Designing a nanobody against an HTH cro/C1-type domain-containing protein

The target is an HTH cro/C1-type domain-containing protein: MAIRIHPSLHVHPGPWLRRQLVEPHGMNIKALAQHFGVSRQALSGLLNGHAKLSADMAIRFEKAFGVQADTLLRMQAAYDIAQARMHEDAIDVKRLVAA

The starting nanobody, numbered sequentially along its chain, is: QVQLVESGGGLVQAGGSLRLSCAASGNSFSINAAGWYRQTPGSQRELVATIFAGDFEKAGNTNYVDSVKGRFTISGDNAKNTVYLQMSSLKPEDTAVYYCNLLVQYPDTGGFYEYWGQGTQVTVSS

The two are predicted to dock like this:
Amino acid sequence: MAIRIHPSLHVHPGPWLRRQLVEPHGMNIKALAQHFGVSRQALSGLLNGHAKLSADMAIRFEKAFGVQADTLLRMQAAYDIAQARMHEDAIDVKRLVAA
Amino acid sequence: QVQLVESGGGLVQAGGSLRLSCAASGNSFSINAAGWYRQTPGSQRELVATIFAGDFEKAGNTNYVDSVKGRFTISGDNAKNTVYLQMSSLKPEDTAVYYCNLLVQYPDTGGFYEYWGQGTQVTVSS
Repeated sequence: MAIRIHPSLHVHPGPWLRRQLVEPHGMNIKALAQHFGVSRQALSGLLNGHAKLSADMAIRFEKAFGVQADTLLRMQAAYDIAQARMHEDAIDVKRLVAA
Repeated sequence: QVQLVESGGGLVQAGGSLRLSCAASGNSFSINAAGWYRQTPGSQRELVATIFAGDFEKAGNTNYVDSVKGRFTISGDNAKNTVYLQMSSLKPEDTAVYYCNLLVQYPDTGGFYEYWGQGTQVTVSS
């Protein structure tokens, strides 16, 4: 029974942006994508957590909503490291030793 | 883990004031964003106010729903790990359960987590 493991996992910036900014603002994804000058698919992929947040997209959210782009990028980096650590044992790399 | 304790709700006459508090406790962590939401029975949870700065001394990153602008103020105290909602000129329409929401980062792992409070009732009588 792994009941509590997942709630301790890191927040993906995309779904967080959707819940905290996009949904409360009431703007549909098509209109927001047009406002951002990006494809609807790119924006939807991010907001559903299926795509990584890019620096350009982080700046778009900062300009539109006032959220700090560096916070969003730190969230993405922390999420990515957490995912990689779930299979860390399969990443077989030895410490390099000075000669 | 972080635990959130909301307080400051209650019954108040229209035109009155309340100050909601959301105190976060737990192991070493930092608050990177905070918000207050409210909900009435049968309605969707509504954003009330947000502050999107990890350092609350940079209070320029606040946002408010139009219905509370000029009446409510979100603020924070990093030393106390506490977020506040100062509510003034309260109206019967402000009656709701108020929830705080925190985006927290743990420095040891760098991980970000989202936490919700249990809610505190605010009732504004005419």

All structures and binding effects here are computed predictions, not experimental measurements.

What does N101→I/L103→I do in the nanobody's CDR3? It causes a large predicted loss. Originally, N101 hydrogen-bonds to target Q20, and L103 nestles against target V11, W16 and M75. Isoleucine cannot make that side-chain bond and branches differently from leucine, but the mutant has no reliable pose to show which matters. The starting design remains the parent, the best so far and the basis for the next mutant.

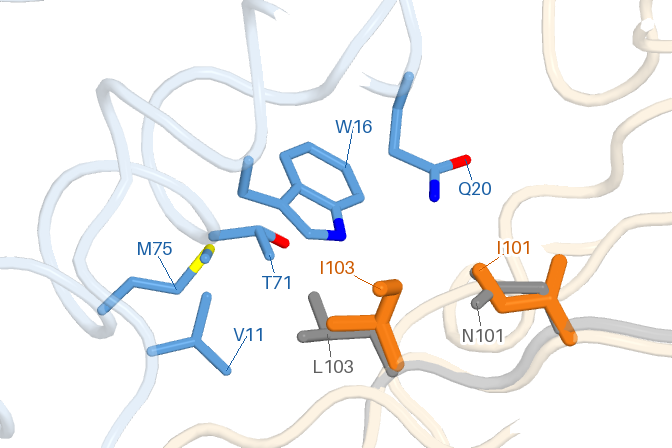
N101→I/L103→I is overlaid on the parent's pose near target V11, W16, Q20 and M75, with old side chains gray, new ones orange and target residues blue. Dashes in these pictures mark polar contacts in a single prediction; only those that persist from model to model count as bonds in the text.

How about F52→L/F112→H, in CDR2 and CDR3? The predicted loss is again large. The parent's F52 lies against target W16, L21 and V67, and its F112 against target R74 and M75. Smaller or more polar side chains may cover these patches poorly, though the mutant's placement is uncertain.

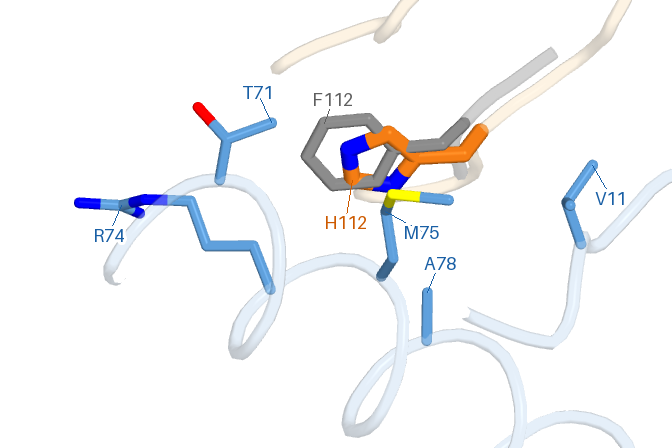
F112→H is shown beside target V11, R74 and M75.

What happens with G54→L/F112→N? This gives a predicted loss. In the parent, G54 of CDR2 only grazes target Q68. Asparagine removes the ring resting on target R74 and M75, a plausible cost, but no dependable pose confirms it.

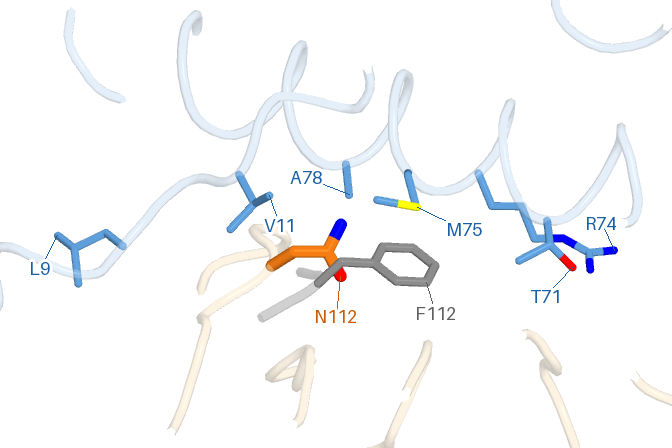
F112→N appears with target V11, R74, M75 and A78.

What comes of G54→E/Q105→E? The pair brings a predicted gain and becomes the parent. E54 now leans on target Q68, while position 105 in CDR3 goes from brushing target R74 to forming a salt bridge with it. Charge pairing is an attractive explanation, although neither mutation is tested alone here. Elsewhere, binder T50 gains a hydrogen bond to target Q20, and F52 trades contact with target W16 for G66.

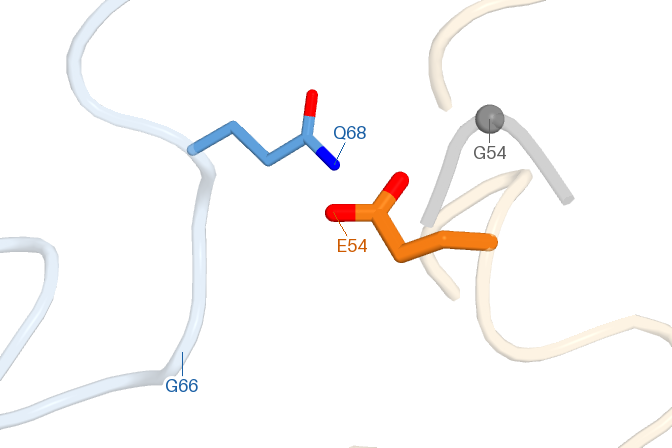
G54→E is shown near target G66 and Q68, with the old binder overlaid on the new pose.

How does T50→I/F112→L fare? It suffers a large predicted loss. Lacking threonine's hydroxyl, I50 in CDR2 touches target Q20 without hydrogen-bonding to it. L112 keeps target R74 and M75 but loses T71, and binder L103 slips off target V11. Either the missing bond or the thinner packing could be responsible.

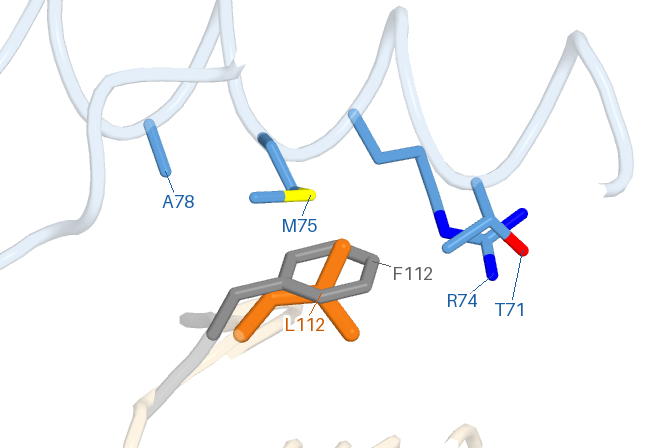
F112→L is drawn with target T71, R74 and M75.

What about E54→P/E114→D? A predicted gain follows, and both mutations are carried forward. Proline gives up most of the contact with target Q68. The shorter D114 in CDR3 keeps the salt bridge to target R19 and the contact with V11, but leaves W16. Binder N32, F52 and N63 pick up target R74, W16 and L21 respectively, while N101 loses its bond to target Q20. The benefit may lie in this wider resettling.

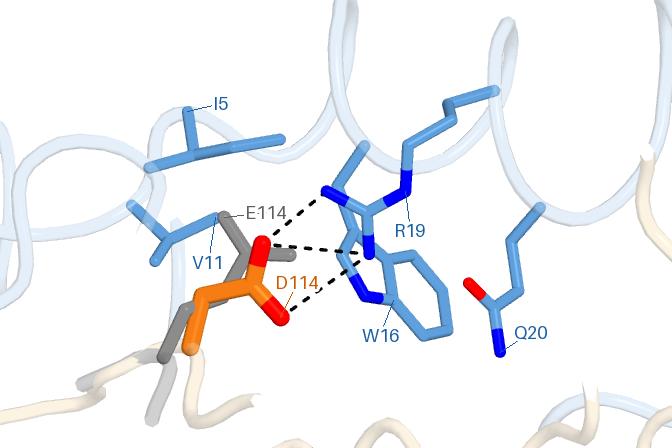
E114→D is shown among target V11, W16, R19 and Q20.

Where does T50→F/D108→R lead? It leads to a predicted loss. F50 exchanges the hydrogen bond to target Q20 for packing against W16, L21 and V67. It may crowd its neighbors, since binder F52 loses target W16, N63 loses target L21, and Y37 loses its bond to target R19. Position 108 in CDR3 makes no lasting contact either way.

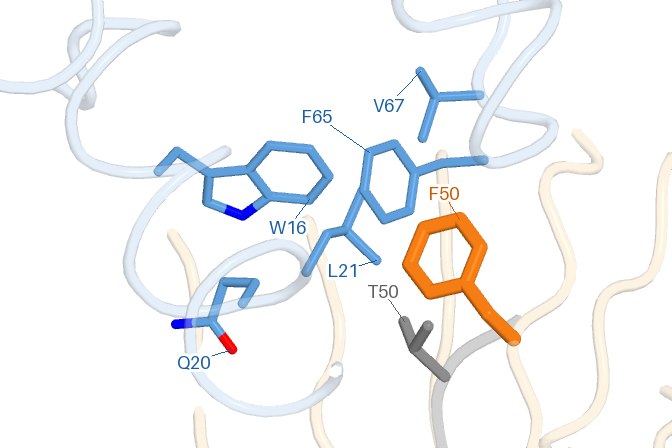
T50→F appears beside target W16, Q20, L21 and V67.

And D108→R/F112→M? This too is a predicted loss. Position 108 again stays clear of the target. Methionine retains target R74 and M75 but gives up A78 and the backbone hydrogen bond with V11, and binder N32 and T50 lose bonds as well. A flexible chain may brace this region less well than a ring.

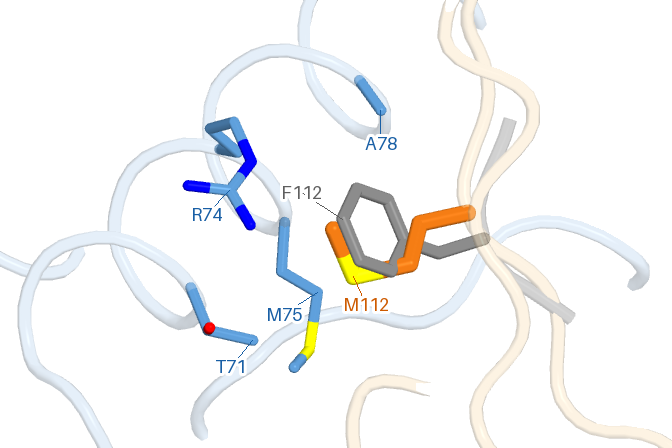
F112→M is shown with target R74, M75 and A78.

What is the effect of A34→P/Y113→K? The result is a large predicted loss. In CDR3, Y113 lies along target P7, L9 and H10, whereas lysine contacts S8 and L9 and bonds to the S8 backbone. Proline in CDR1 loses alanine's faint touch on target Q20 and may strain the nanobody's backbone. The whole pose shifts, breaking the bond from binder T50 to target Q20 among other changes, so blame is hard to assign.

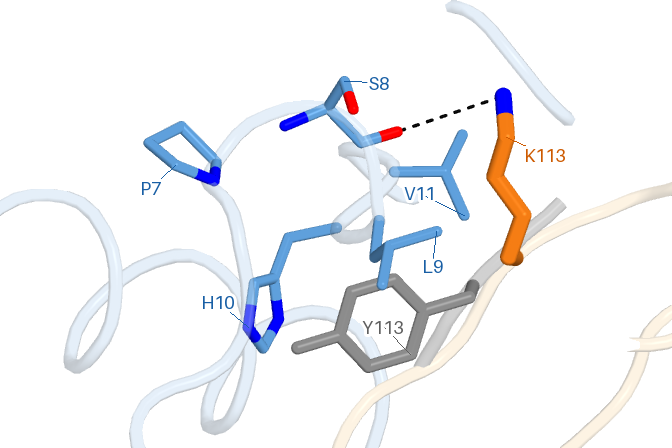
Y113→K is drawn alongside target P7, S8, L9 and H10.

How does the design respond to A33→P/L103→P? It takes a large predicted loss. Both original residues touch target W16, with L103 also reaching target V11 and M75. Proline restricts the backbone and removes its amide hydrogen, which could distort this surface, but the mutant cannot be placed reliably.

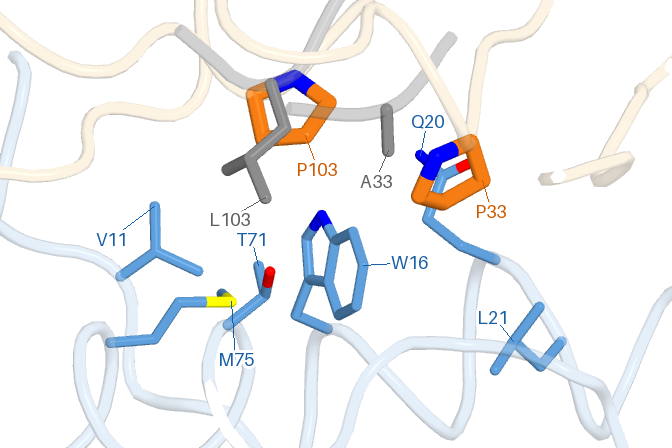
A33→P/L103→P is shown near target V11, W16 and M75.

What does G111→Q/Y115→E do in CDR3? It yields a predicted gain and becomes the parent. Where glycine merely skims target H10, glutamine has the reach and the amide to hydrogen-bond with it. Binder N32 adds a bond to target T71 and T50 settles against target Q20, although F112 loses its backbone bond with target V11. Position 115 has no steady contact before or after, but an indirect contribution remains possible.

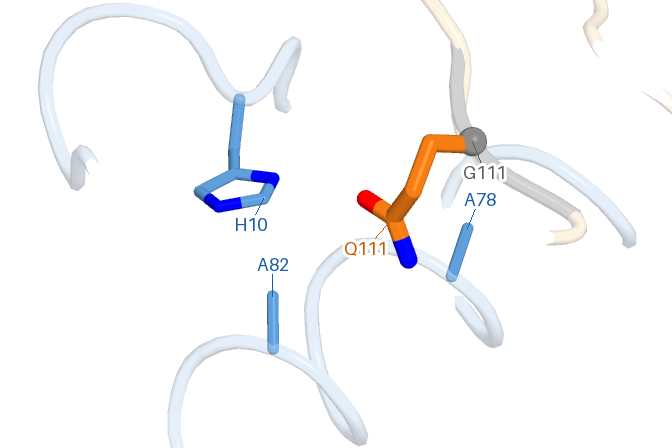
G111→Q appears with target H10, A78 and A82.

What follows from F52→A/P54→I? The predicted loss is large. F52 spans target W16, L21, G66 and V67, and alanine reaches only V67. I54 makes fuller contact with target Q68 than proline does, but binder N32 and T50 lose hydrogen bonds. Stripping the ring from a hydrophobic patch seems the likelier cause.

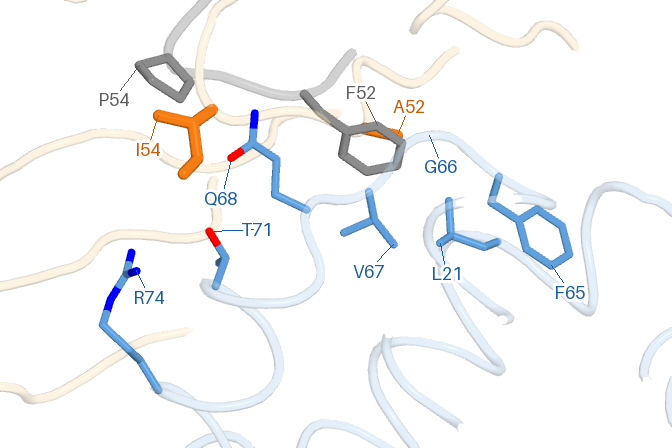
F52→A/P54→I is shown beside target L21, G66, V67 and Q68.

How about N32→F/Y113→I? This pair also produces a large predicted loss. In CDR1, N32 hydrogen-bonds to target T71 and R74, which phenylalanine can only rest against. I113 keeps tyrosine's contact with target L9. Binder T50 and N63 lose their bonds to target Q20 and the F65 backbone, suggesting a wider disturbance of polar contacts.

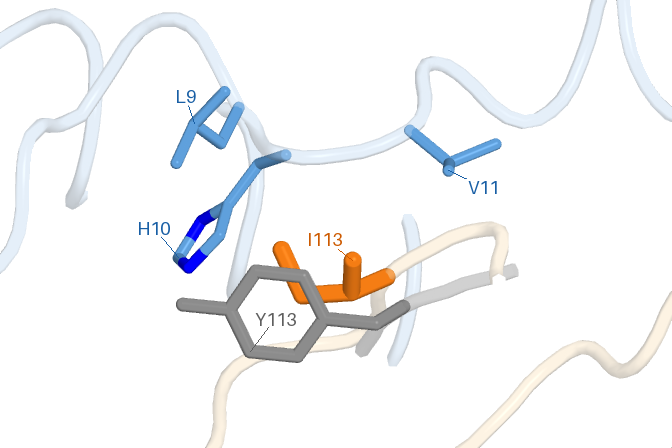
Y113→I is drawn with target L9, H10 and V11.

What happens with P54→E/F112→M? A large predicted loss results. E54 regains packing on target Q68, but M112 again misses target A78, and binder N32 loses its bonds to target T71 and R74. Both earlier comparisons involving these swaps point the same way, so each may contribute.

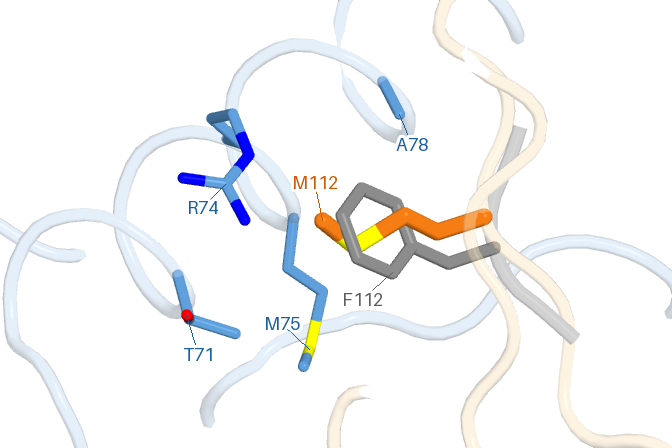
F112→M appears among target T71, R74, M75 and A78.

How does N32→F/Y106→G compare with the parent? It shows a large predicted loss. F32 finds packing on target W16, V67 and T71 but sacrifices asparagine's hydrogen bonds, and binder T50 again loses its bond to target Q20. Position 106 has no stable target contact in either form, though glycine could loosen CDR3.

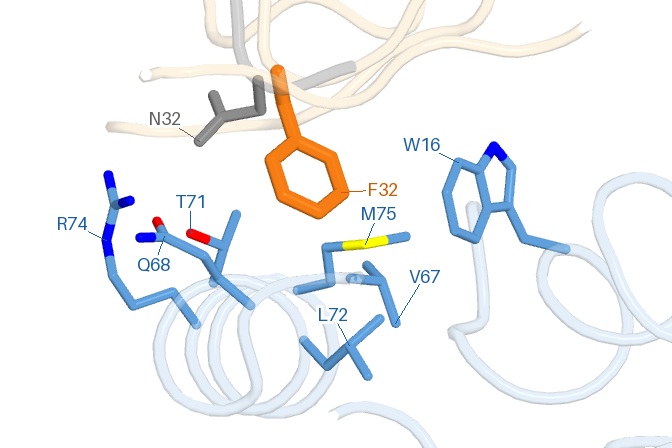
N32→F is shown near target W16, V67, T71 and R74.

What about L103→S/Y113→W? The outcome is a large predicted loss. Small, polar serine seems a poor substitute for leucine against target V11, W16 and M75, while tryptophan adds bulk where Y113 meets target L9. Without a trustworthy pose, their effects remain guesses.

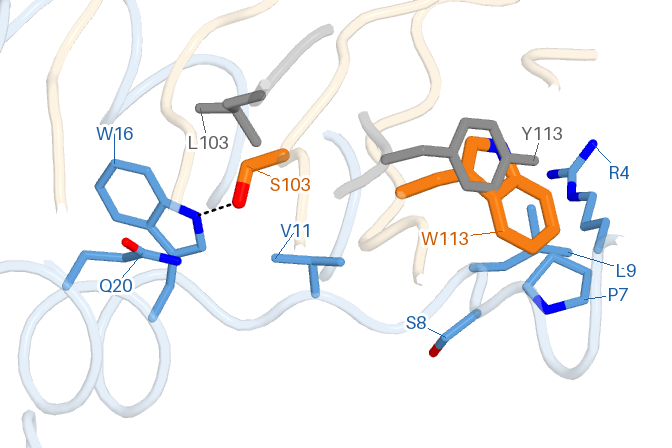
L103→S/Y113→W is drawn with target L9, V11 and W16.

What comes of Q111→H/D114→E? It registers a predicted loss. Histidine fails to keep the hydrogen bond to target H10. E114 preserves the salt bridge to target R19 and touches W16, while binder N101 switches its bond from target R19 to Q20. The missing bond, the longer acid or both may matter.

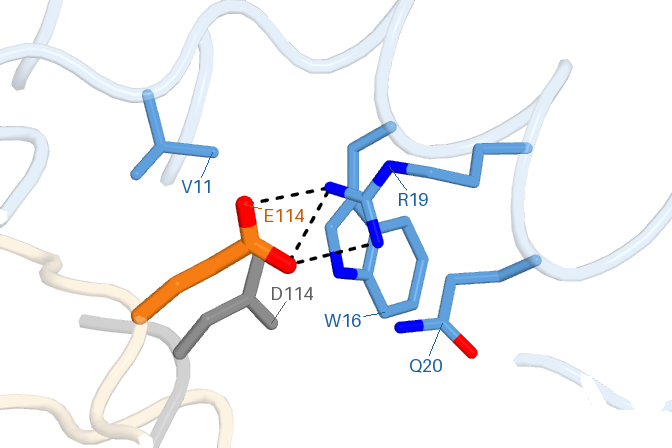
D114→E appears beside target V11, W16, R19 and Q20.

How does N32→F/E105→Q fare? It incurs a large predicted loss. F32 touches target T71 but cannot reproduce asparagine's bonds to T71 and R74, and neutral Q105 loses the salt bridge to that same arginine. Binder Q111 gains contact with target A78, while Y37 and T50 lose hydrogen bonds. Depriving target R74 of these polar partners is a plausible cause.

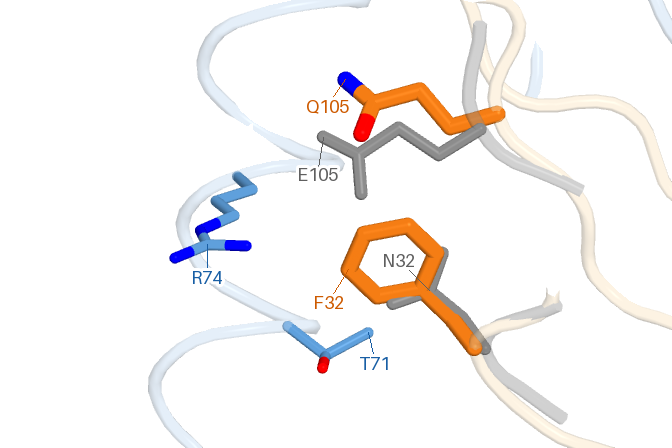
N32→F/E105→Q is shown with target T71 and R74.

The best design overall carries G54→P/Q105→E/G111→Q/E114→D/Y115→E, a large predicted gain over the start, and its interface is modelled with moderate confidence. Its sequence is: QVQLVESGGGLVQAGGSLRLSCAASGNSFSINAAGWYRQTPGSQRELVATIFAPDFEKAGNTNYVDSVKGRFTISGDNAKNTVYLQMSSLKPEDTAVYYCNLLVEYPDTGQFYDEWGQGTQVTVSS

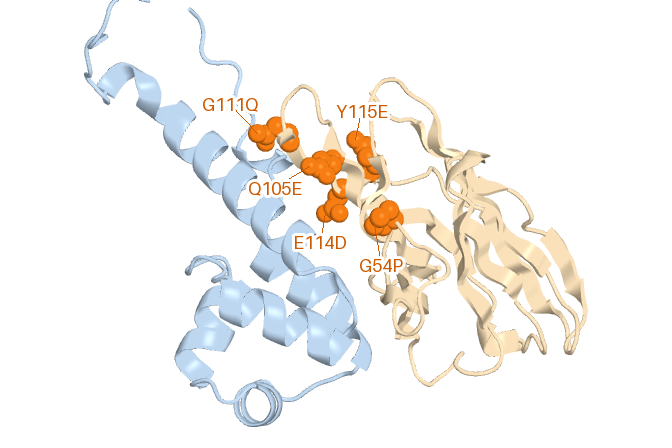
The final complex shows the target in pale blue and the binder in pale orange, with side chains that differ from the start as orange spheres.

For this target, the predictions favor a hydrophobic center: binder F52 against target W16, L21 and V67, binder L103 against target V11, W16 and M75, and binder F112 across target R74, M75 and A78. Around it they favor matched polar partners, with the acids E105 and D114 facing target R74 and R19, the amides N32 and Q111 bonding to target T71 and H10, and the hydroxyl of T50 meeting target Q20. They disfavor shrinking the central side chains or making them polar, putting hydrophobic groups at binder positions 32 or 50, and placing proline at 33, 34 or 103, although it is accommodated at 54. Because the mutations come in pairs, each of these preferences is an inference.